# Side-chain changes in a nanobody designed against proteasome assembly chaperone 3

The starting design was a 112-residue nanobody (VHH) directed at proteasome assembly chaperone 3 from Caenogastropoda, or possibly one domain of that protein.

Target sequence: MAAPVSSTSKSPVSSAQVAVNVKGQRTDIHCSVFTDQLYVIVTQFCKLGTLVQVKPETVVDDMEGTTPVLTAKVLFGNDEPLVHVISRRIAASLKPSKPVLLALSLKDTSREAVFPLLPAIQSCVARAQGGNSAQPISEEVLVR

Starting binder sequence: EVQLVESGGGLVQAGGSLRLSCVASGIGASVDSMAWYRQPPGNERDWVATIDGDEIYYADSVKGRFTVSRDNAKNTLYLQMNSLEPEDTATYYCWDYKAGIWGQGTLVTVSS

The two are predicted to dock like this:
């Protein structure tokens, strides 16, 4: 088992792109992995839309120490309660150990519209983090 | 390592029915939070249905015709497809939200 086996992919392991159709709406997803954060773009309008930071933080409990939670902060765009809910749901699906920076431009933010996007988002992040070669190749072709 | 294997695809006449299966195997395999997608020839992967715990969601194009179910004891996800139309022709994939993986797909062809 010699030689560099870190990746057989022709793409950089630090980024990935995928596209999916949900309820007739093409959704483009881009992911870049940085040392200190994940940057994820989910767009249906070719715009960045609302920018949200979701951090895995700890809440100090004097009795038992710390409790992990996800805290959402809108950095740019509409700061509405629904945006916080959606952003935390997307980030939670990624099981993050570092902050997730989400750029969201969605036509429909209902649970029914967002939940079907999660596989594409999860796949994009997994590919960017050094993805599995068992993943279908067709999505990369579509982005090109 | 979790693996997903779809089966049950084939050729069927319009108006007919098929039942697809997706068997999850390997250490930690489950079918608690799963989805079905389909990829028509030459097109992007389209969402079909999601099951997460007790919640089930369907794409508008399949509501009333397709039913998702699962058997946790067998780690198997099902898609019952009724009243099939030529537009349902695609390779059908299952997705495991927990493992973050796709199956290899099973081809469904609906002839007029």
């Amino acid at each position: 088992m010699a030689a560099p086996v870190s990746s057989t992919s022709k793409s950089p392991v630090s980024s990935a792109q995928v596209a999916v159709n949900v309820k007739g709406q093409r959704t483009d997803i881009h992911c870049s992995v940085f040392t200190d954060q994940l940057y994820v773009i989910v767009t249906q309008f070719c715009k960045l839309g609302t920018l949200v930071q979701v951090k895995p933080e700890t809440v100090v409990d004097d009795m038992e120490g710390t409790t992990p939670v996800l805290t959402a902060k809108v950095l740019f765009g509409n700061d509405e309660p629904l945006v916080h809910v959606i952003s935390r749901r997307i980030a939670a699906s990624l099981k993050p150990s570092k902050p997730v920076l989400l750029a969201l431009s969605l036509k429909d933010t209902s649970r029914e519209a967002v939940f079907p996007l999660l596989p594409a988002i999860q796949s994009c992040v997994a590919r960017a983090q050094g993805g599995n070669s068992a993943q279908p190749i067709s999505e990369e072709v579509l982005v090109r | 390592e979790v693996q997903l294997v779809e089966s049950g695809g084939g050729l069927v006449q319009a108006g007919g029915s098929l039942r697809l299966s997706c068997v999850a195997s390997g250490i930690g395999a489950s079918v608690d939070s799963m989805a079905w997608y389909r990829q028509p020839p030459g097109n992007e992967r389209d969402w079909v249905a999601t099951i997460d715990g007790d919640e089930i969601y369907y794409a508008d194009s399949v509501k009333g015709r397709f039913t998702v179910s699962r058997d946790n004891a067998k780690n198997t996800l099902y898609l019952q497809m009724n009243s099939l139309e030529p537009e349902d022709t695609a390779t059908y994939y299952c997705w495991d939200y927990k493992a973050g993986i796709w199956g290899q797909g099973t081809l469904v062809t609906v002839s007029s």

All structures and effects on binding described here came from computation, not experiment. Residues are numbered sequentially along each chain, without an antibody numbering scheme.

The nanobody sat across a target strand and the neighbouring helical surface, making extensive use of its framework. Binder R45 and W47 formed backbone hydrogen bonds with target N21, to which binder D46 was also hydrogen bonded. W47 rested against target V22, K23 and P116, while binder Y37 lay on target V20 and P119 and bonded to the P116 backbone.

From CDR2, T50 and D52 touched target F115, and Y57 lay against target E112. From CDR3, W95 covered target P119 and Q122, while Y97 contacted target F115, L118 and P119 and bonded to the F115 backbone. Framework W102 made a hydrogen bond to target S123. Salt bridges joined binder E44, E55 and K63 to target R26, R111 and E112, respectively.

Each candidate was made from, and compared with, the best design up to that point, called the parent.

## CDR3 and the helical surface

The binder with S33Y+G100D+I101V was predicted to bind less avidly than the parent. In CDR1, S33 had only grazed target F115, and G100 and I101 in CDR3 had no stable target contacts. The candidate could not be placed with confidence. A bulky ring beside F115 or a new charge in CDR3 may have been unwelcome, but the original contacts did not explain the loss.

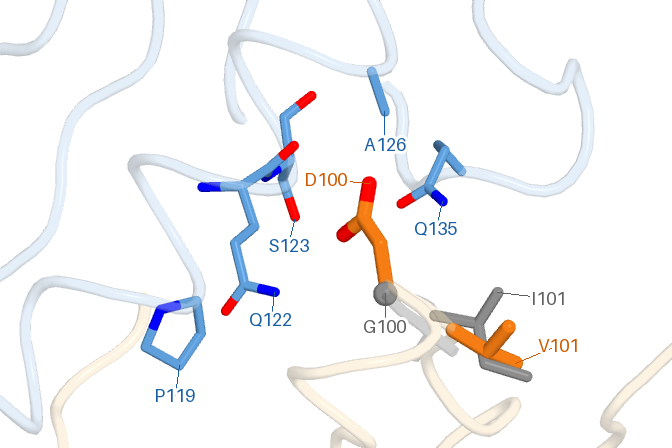
G100D and I101V overlaid on the parent's pose near target P119, Q122 and S123, with old side chains in gray, new ones in orange and target residues in blue. These views use one predicted model apiece and draw its polar contacts as dashes; some don't hold up in repeat predictions, and the text doesn't count them.

Adding W95Y+Y97G+K98L was expected to weaken binding. No reliable pose emerged. The mutations shrank the ring over target P119 and Q122 and removed the one against target F115, L118 and P119, along with its hydrogen bond. Lost aromatic surface seemed a likelier cause than the change at K98, which had only brushed target K95.

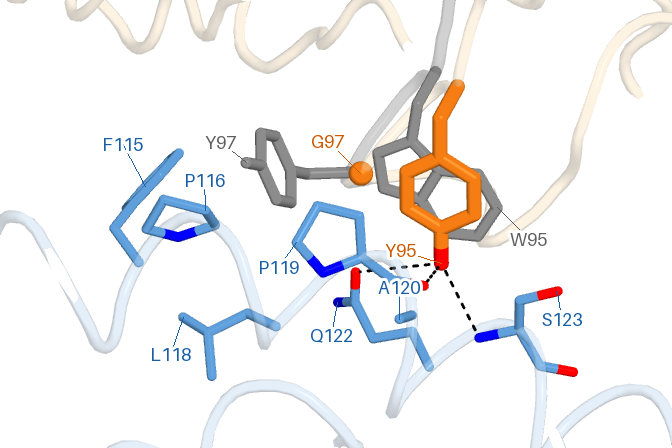
W95Y and Y97G beside target F115, L118, P119 and Q122.

W95R+Y97F+K98E likewise lowered predicted binding. Phenylalanine retained a ring at 97, but arginine put a flexible, charged chain where tryptophan had covered target P119, and the charge at 98 was reversed. Arginine was plausibly a poor match for the nonpolar proline ring, although no dependable pose was available to show it.

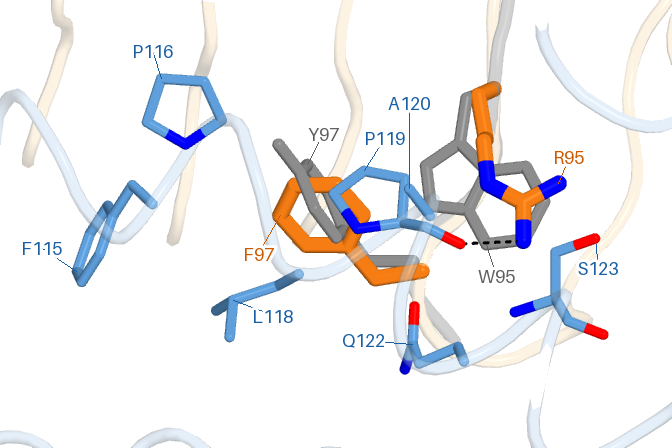
Y97F and W95R near target F115, P119 and Q122.

## CDR2 and CDR3 around target F115

With D52E+G100P engineered into the binder, the target was predicted to find it a much tighter partner. E52 kept the contact with target F115 and added a salt bridge to target R111, presumably because its extra methylene gave the carboxylate enough reach. P100 settled against target Q122, where glycine had made no lasting contact, and may also have stiffened the loop. Binder R45 and W102 gained contacts with target I137. The gain could not be divided between the mutations, and both passed into the new parent.

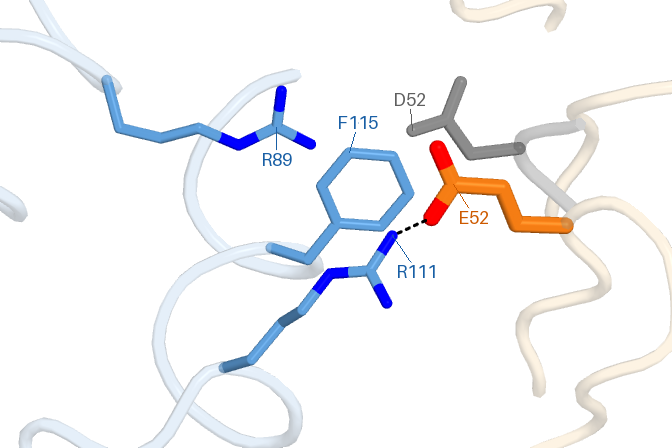
D52E with target R89, R111 and F115.

For the E52D+Y57K+Y97S variant, the computed verdict was a severely impaired binder. Its position on the target was uncertain. Reverting to aspartate probably gave up the reach to target R111, lysine replaced the ring beside target E112, and serine was too small to cover target F115 and P119 as Y97 had. Any attraction between K57 and E112 apparently did not compensate.

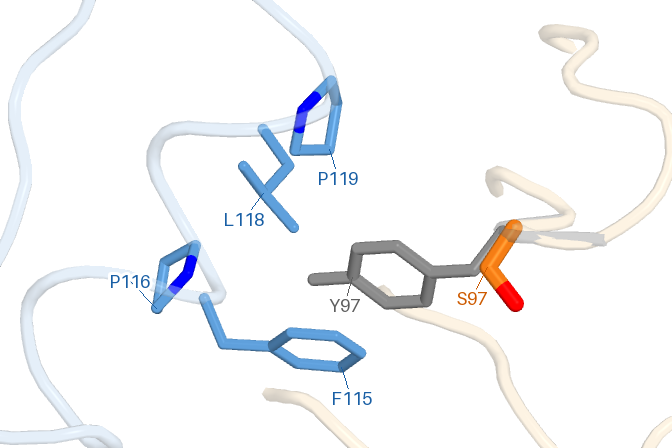
Y97S overlaid on the parent's pose beside target F115, L118 and P119.

The binder with T50N+Y57I+Y97Q was expected to bind far less avidly than the parent. It yielded no trustworthy pose. T50 and Y97 had both lain against target F115, and their replacement by polar amides probably suited that phenyl ring poorly. The loss of the Y57 ring from target E112 could not be judged separately.

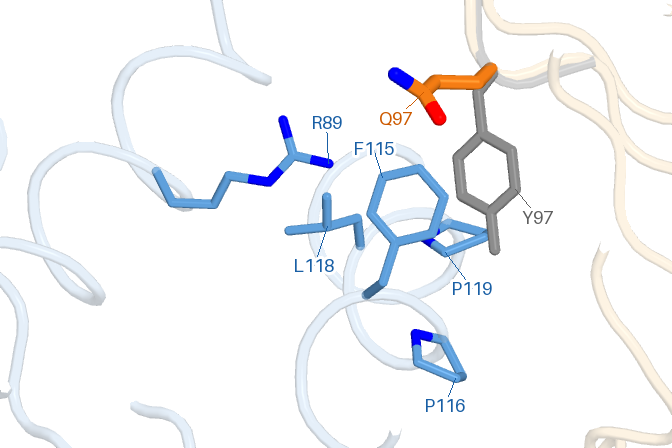
Y97Q superimposed on the parent's pose near target F115, P116 and P119.

Adding S33I+I101N made modelled binding much weaker. The original side chains had only skimmed the target, S33 at F115 and I101 at Q135, so their contacts offered little explanation for the failure to obtain a credible pose. A β-branched residue at 33 might have fitted badly, or I101 might have supported the shape of CDR3.

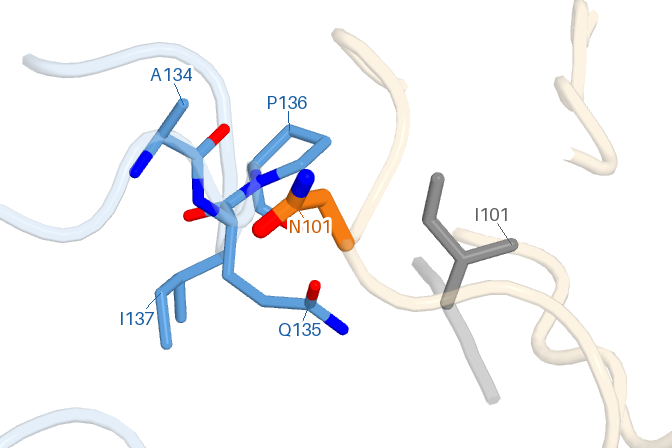
I101N overlaid on the parent's pose near target Q135, P136 and I137.

Y57L+Y58R+Y97R sharply lowered predicted binding. The candidate, which could not be positioned reliably, lacked the tyrosines that had pressed against (57) or grazed (58) target E112. It also exchanged the ring on target F115 and P119 for a charged chain, probably a costly group to bury on that nonpolar patch.

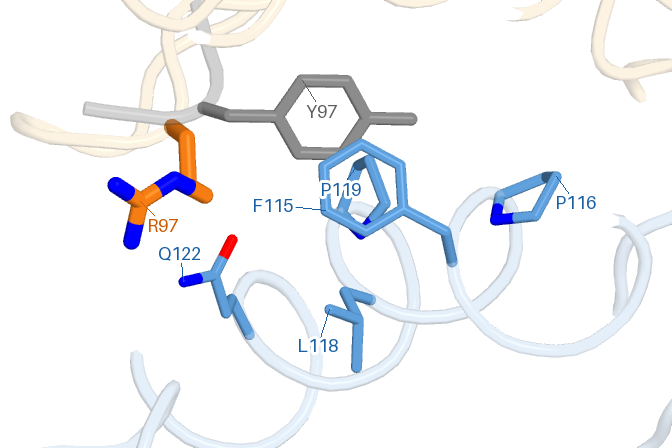
Y97R beside target F115, L118 and P119.

Carrying Y58R+Y97K+I101S, the binder was expected to be a far looser partner for the target. Again the pose was unresolved. Y58 and I101 had been marginal contacts, which made Y97K the leading suspect, since lysine offered no flat face to target F115 and P119. The other mutations had, however, only been seen in weakened candidates and could not be cleared.

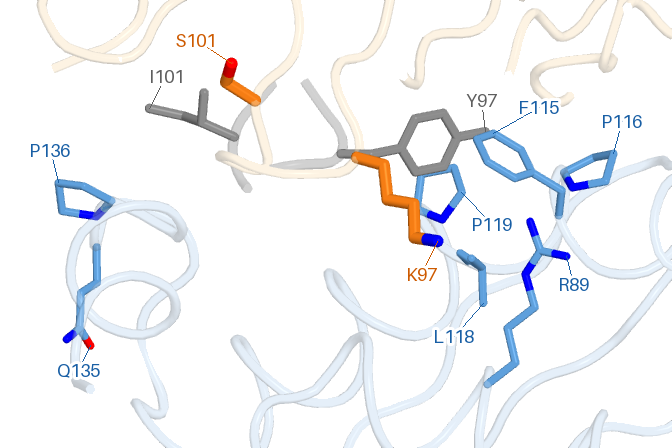
Y97K and I101S with target F115, P119, Q135 and P136.

The Y57D+Y97H+K98G variant was computed to be a greatly impaired binder. No convincing pose was found. Histidine kept a ring at 97, though a smaller and more polar one, and aspartate at 57 risked repulsion from target E112. Glycine removed only a glancing contact with target K95 but may have loosened CDR3.

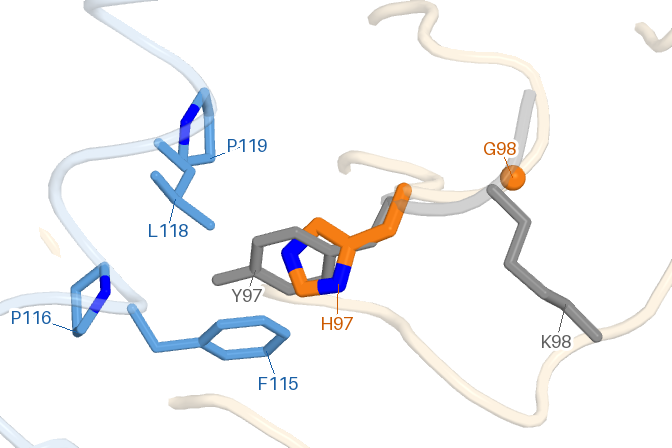
Y97H and K98G laid onto the parent's pose near target F115, L118 and P119.

The binder with E52W+Y58P+Y97Q was predicted to bind much less avidly than the parent. Tryptophan could not reproduce the salt bridge to target R111, and glutamine again displaced the ring from target F115 and P119. Proline at 58 may additionally have distorted the backbone. With the pose undetermined, these remained inferences.

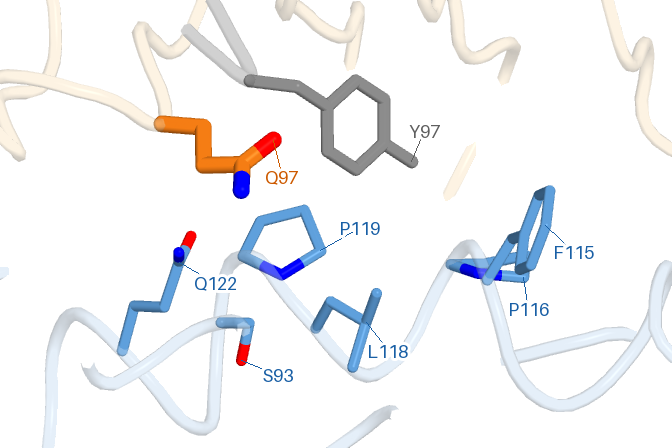
Y97Q near target F115, L118, P119 and Q122.

## The edges of the site, from target R111 to K95

Adding E52K+Y57L+P100F was expected to weaken binding greatly. Although Y97 was intact, the candidate had no well-defined pose. Lysine placed a positive charge where glutamate had paired with target R111, probably turning attraction into repulsion. The parent's Y57 against target E112 and P100 against target Q122 were replaced at the same time, with unknown individual effects.

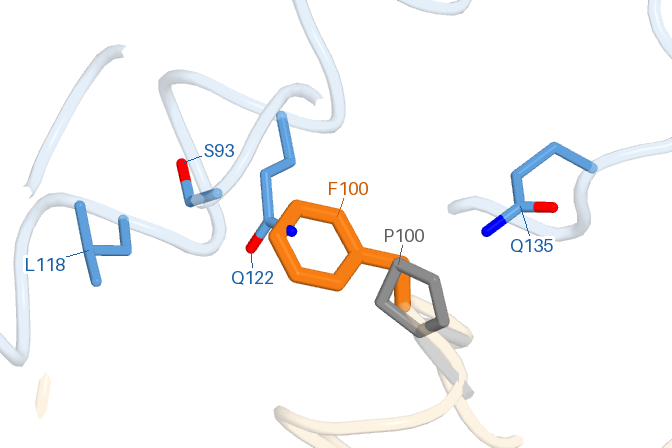
P100F overlaid on the parent's pose near target S93, L118 and Q122.

Y57N+Y97F+P100R raised predicted binding. R100 kept the contact with target Q122, extended along target K95 and hydrogen bonded to the backbone of target S93, which apparently offset the proximity of its charge to that of K95. F97 still covered target F115 and P119, suggesting that the missing hydroxyl had not been the main problem in W95R+Y97F+K98E. N57 made only faint contact with target E112. Elsewhere, binder R45 and Y93 gained contacts with target P136, and the salt bridge from binder E55 to target R111 disappeared. R100 was the most visible source of the gain but was not tested alone. This candidate became the parent.

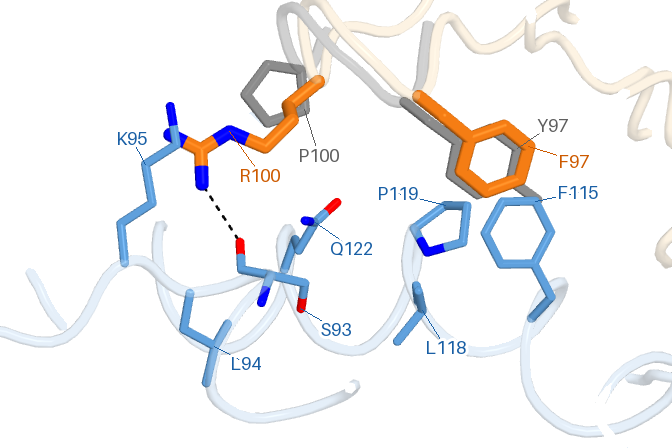
Y97F and P100R with target S93, K95, F115, P119 and Q122.

With S33L+E55N+F97Y built in, the binder was predicted to be a tighter partner still. L33 rested properly on target F115, which serine had hardly reached. Its branch point lies farther from the backbone than that of the isoleucine tried earlier, which may have eased the fit. The restored Y97 kept the ring contacts and bonded to the backbone of target F115. Neither E55 nor N55 held a stable target contact in this setting. All three mutations were carried forward, in a parent whose R100 stayed against target K95 and Q122 but no longer showed the bond to S93.

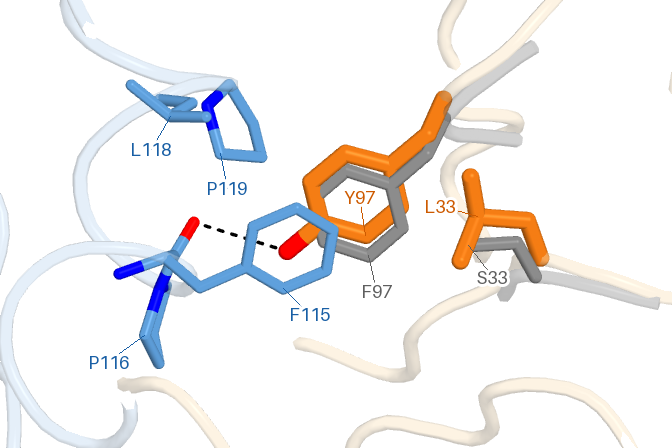
F97Y and S33L around target F115, P116, L118 and P119.

## Ring contacts on the helix and their flanking residues

For the L33V+W95F+Y97I variant, the prediction was a badly impaired binder. All three replacements were hydrophobic, yet the candidate could not be placed securely. Each was smaller than the residue it replaced on target F115, P119 or Q122, and isoleucine could not supply the bond to the F115 backbone. Size and shape therefore appeared to matter beyond hydrophobicity alone.

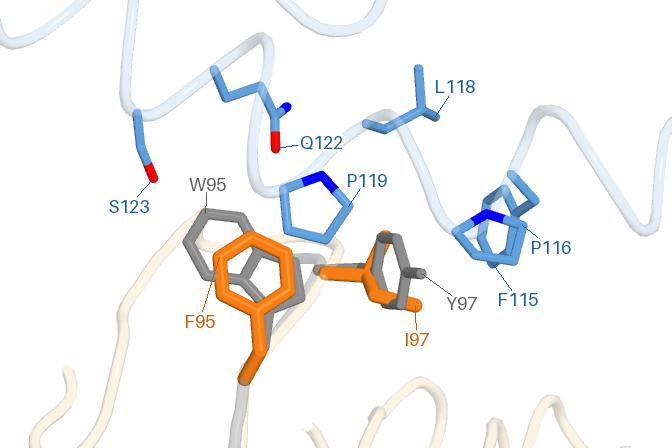
Y97I and W95F superimposed on the parent's pose near target F115, P119 and Q122.

The binder with L33R+Y97V was expected to bind far less avidly than the parent. No firm pose was obtained. Both mutations altered the cover over target F115: arginine brought charge to a contact that leucine had made, and valine offered neither the ring nor the hydroxyl of Y97.

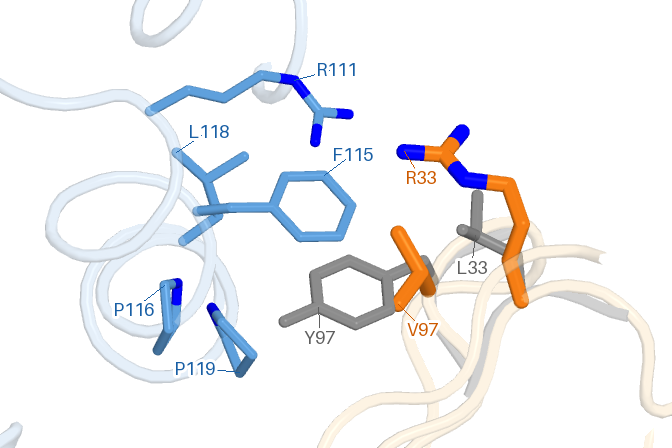
Y97V and L33R overlaid on the parent's pose near target R111, F115 and P119.

Adding L33Y+E52W+R100N made computed binding much weaker. The pose was again uncertain. Two large rings may have crowded target F115, and the acid that paired with target R111 was gone. Asparagine relieved the like-charge pairing with target K95 but was probably too short to lie along K95 and Q122 as R100 had.

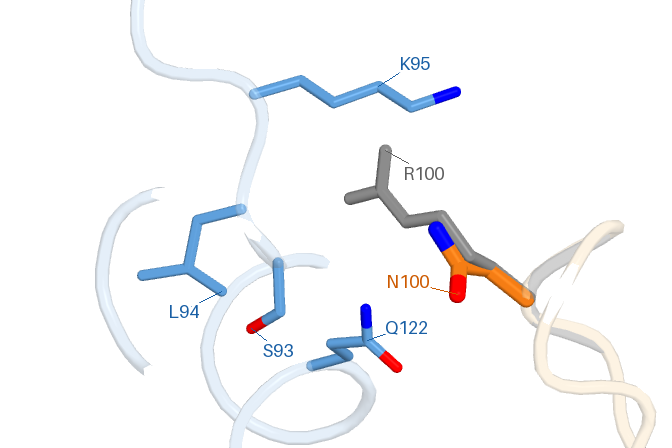
R100N laid onto the parent's pose near target S93, K95 and Q122.

N57L+R100P greatly lowered predicted binding. Here a pose was obtained, but it had shifted. L57 gained a contact with target E112, where N57 no longer held one, whereas P100 made no consistent contact in place of those of R100 with target K95 and Q122. Proline had touched Q122 in an earlier, improved parent, so its value seemed to depend on the surrounding sequence. Leucine at 57, seen only in weakened candidates, may also have contributed.

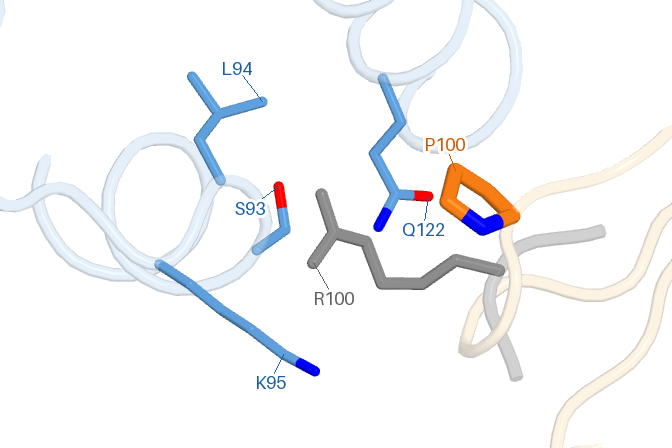
R100P beside target S93, L94, K95 and Q122.

## The overall interface

The best design was the candidate produced by S33L+E55N+F97Y. It differed from the start by S33L+D52E+E55N+Y57N+G100R, had a confidently modelled interface and was predicted to bind far more strongly.

Final binder sequence: EVQLVESGGGLVQAGGSLRLSCVASGIGASVDLMAWYRQPPGNERDWVATIEGDNINYADSVKGRFTVSRDNAKNTLYLQMNSLEPEDTATYYCWDYKARIWGQGTLVTVSS

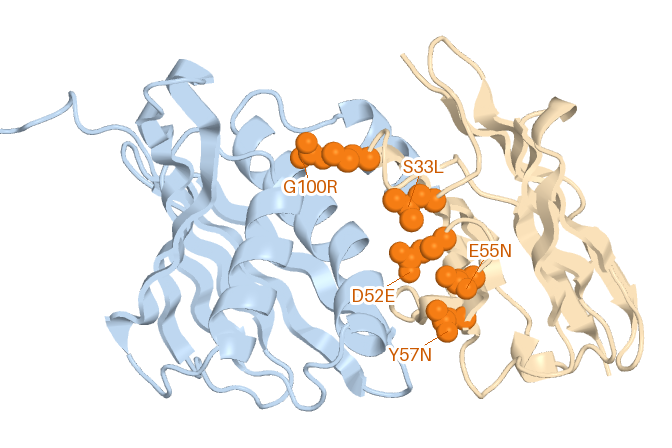
The whole final complex, with the target in pale blue, the binder in pale orange and the side chains that differ from the start as orange spheres.

Because mutations always came in groups, the preferences at single positions remain inferences. The predictions favored close, largely nonpolar cover of target F115 and P119, provided by leucine at binder position 33, threonine at 50, tryptophan at 95 and a six-membered aromatic ring at 97. Phenylalanine served at 97, and tyrosine could add a bond to the target backbone. At the edges, they favored glutamate at 52, long enough to reach target R111, and arginine at 100, lying along target K95 and Q122. Positions 55 and 57 accepted asparagine and ended without stable contacts. Framework Y37, R45, D46, W47 and W102 held the target's N21 strand and adjacent helix in both the starting and final designs, but were never varied.

The predictions disfavored candidates with small, aliphatic, charged or more polar replacements at 97, any tested replacement of W95, or a β-branched, aromatic or charged residue at 33. They also went against those that gave up the glutamate at 52, shortened R100, placed leucine at 57, or altered Y58, K98 or I101 despite the slight contacts of those residues.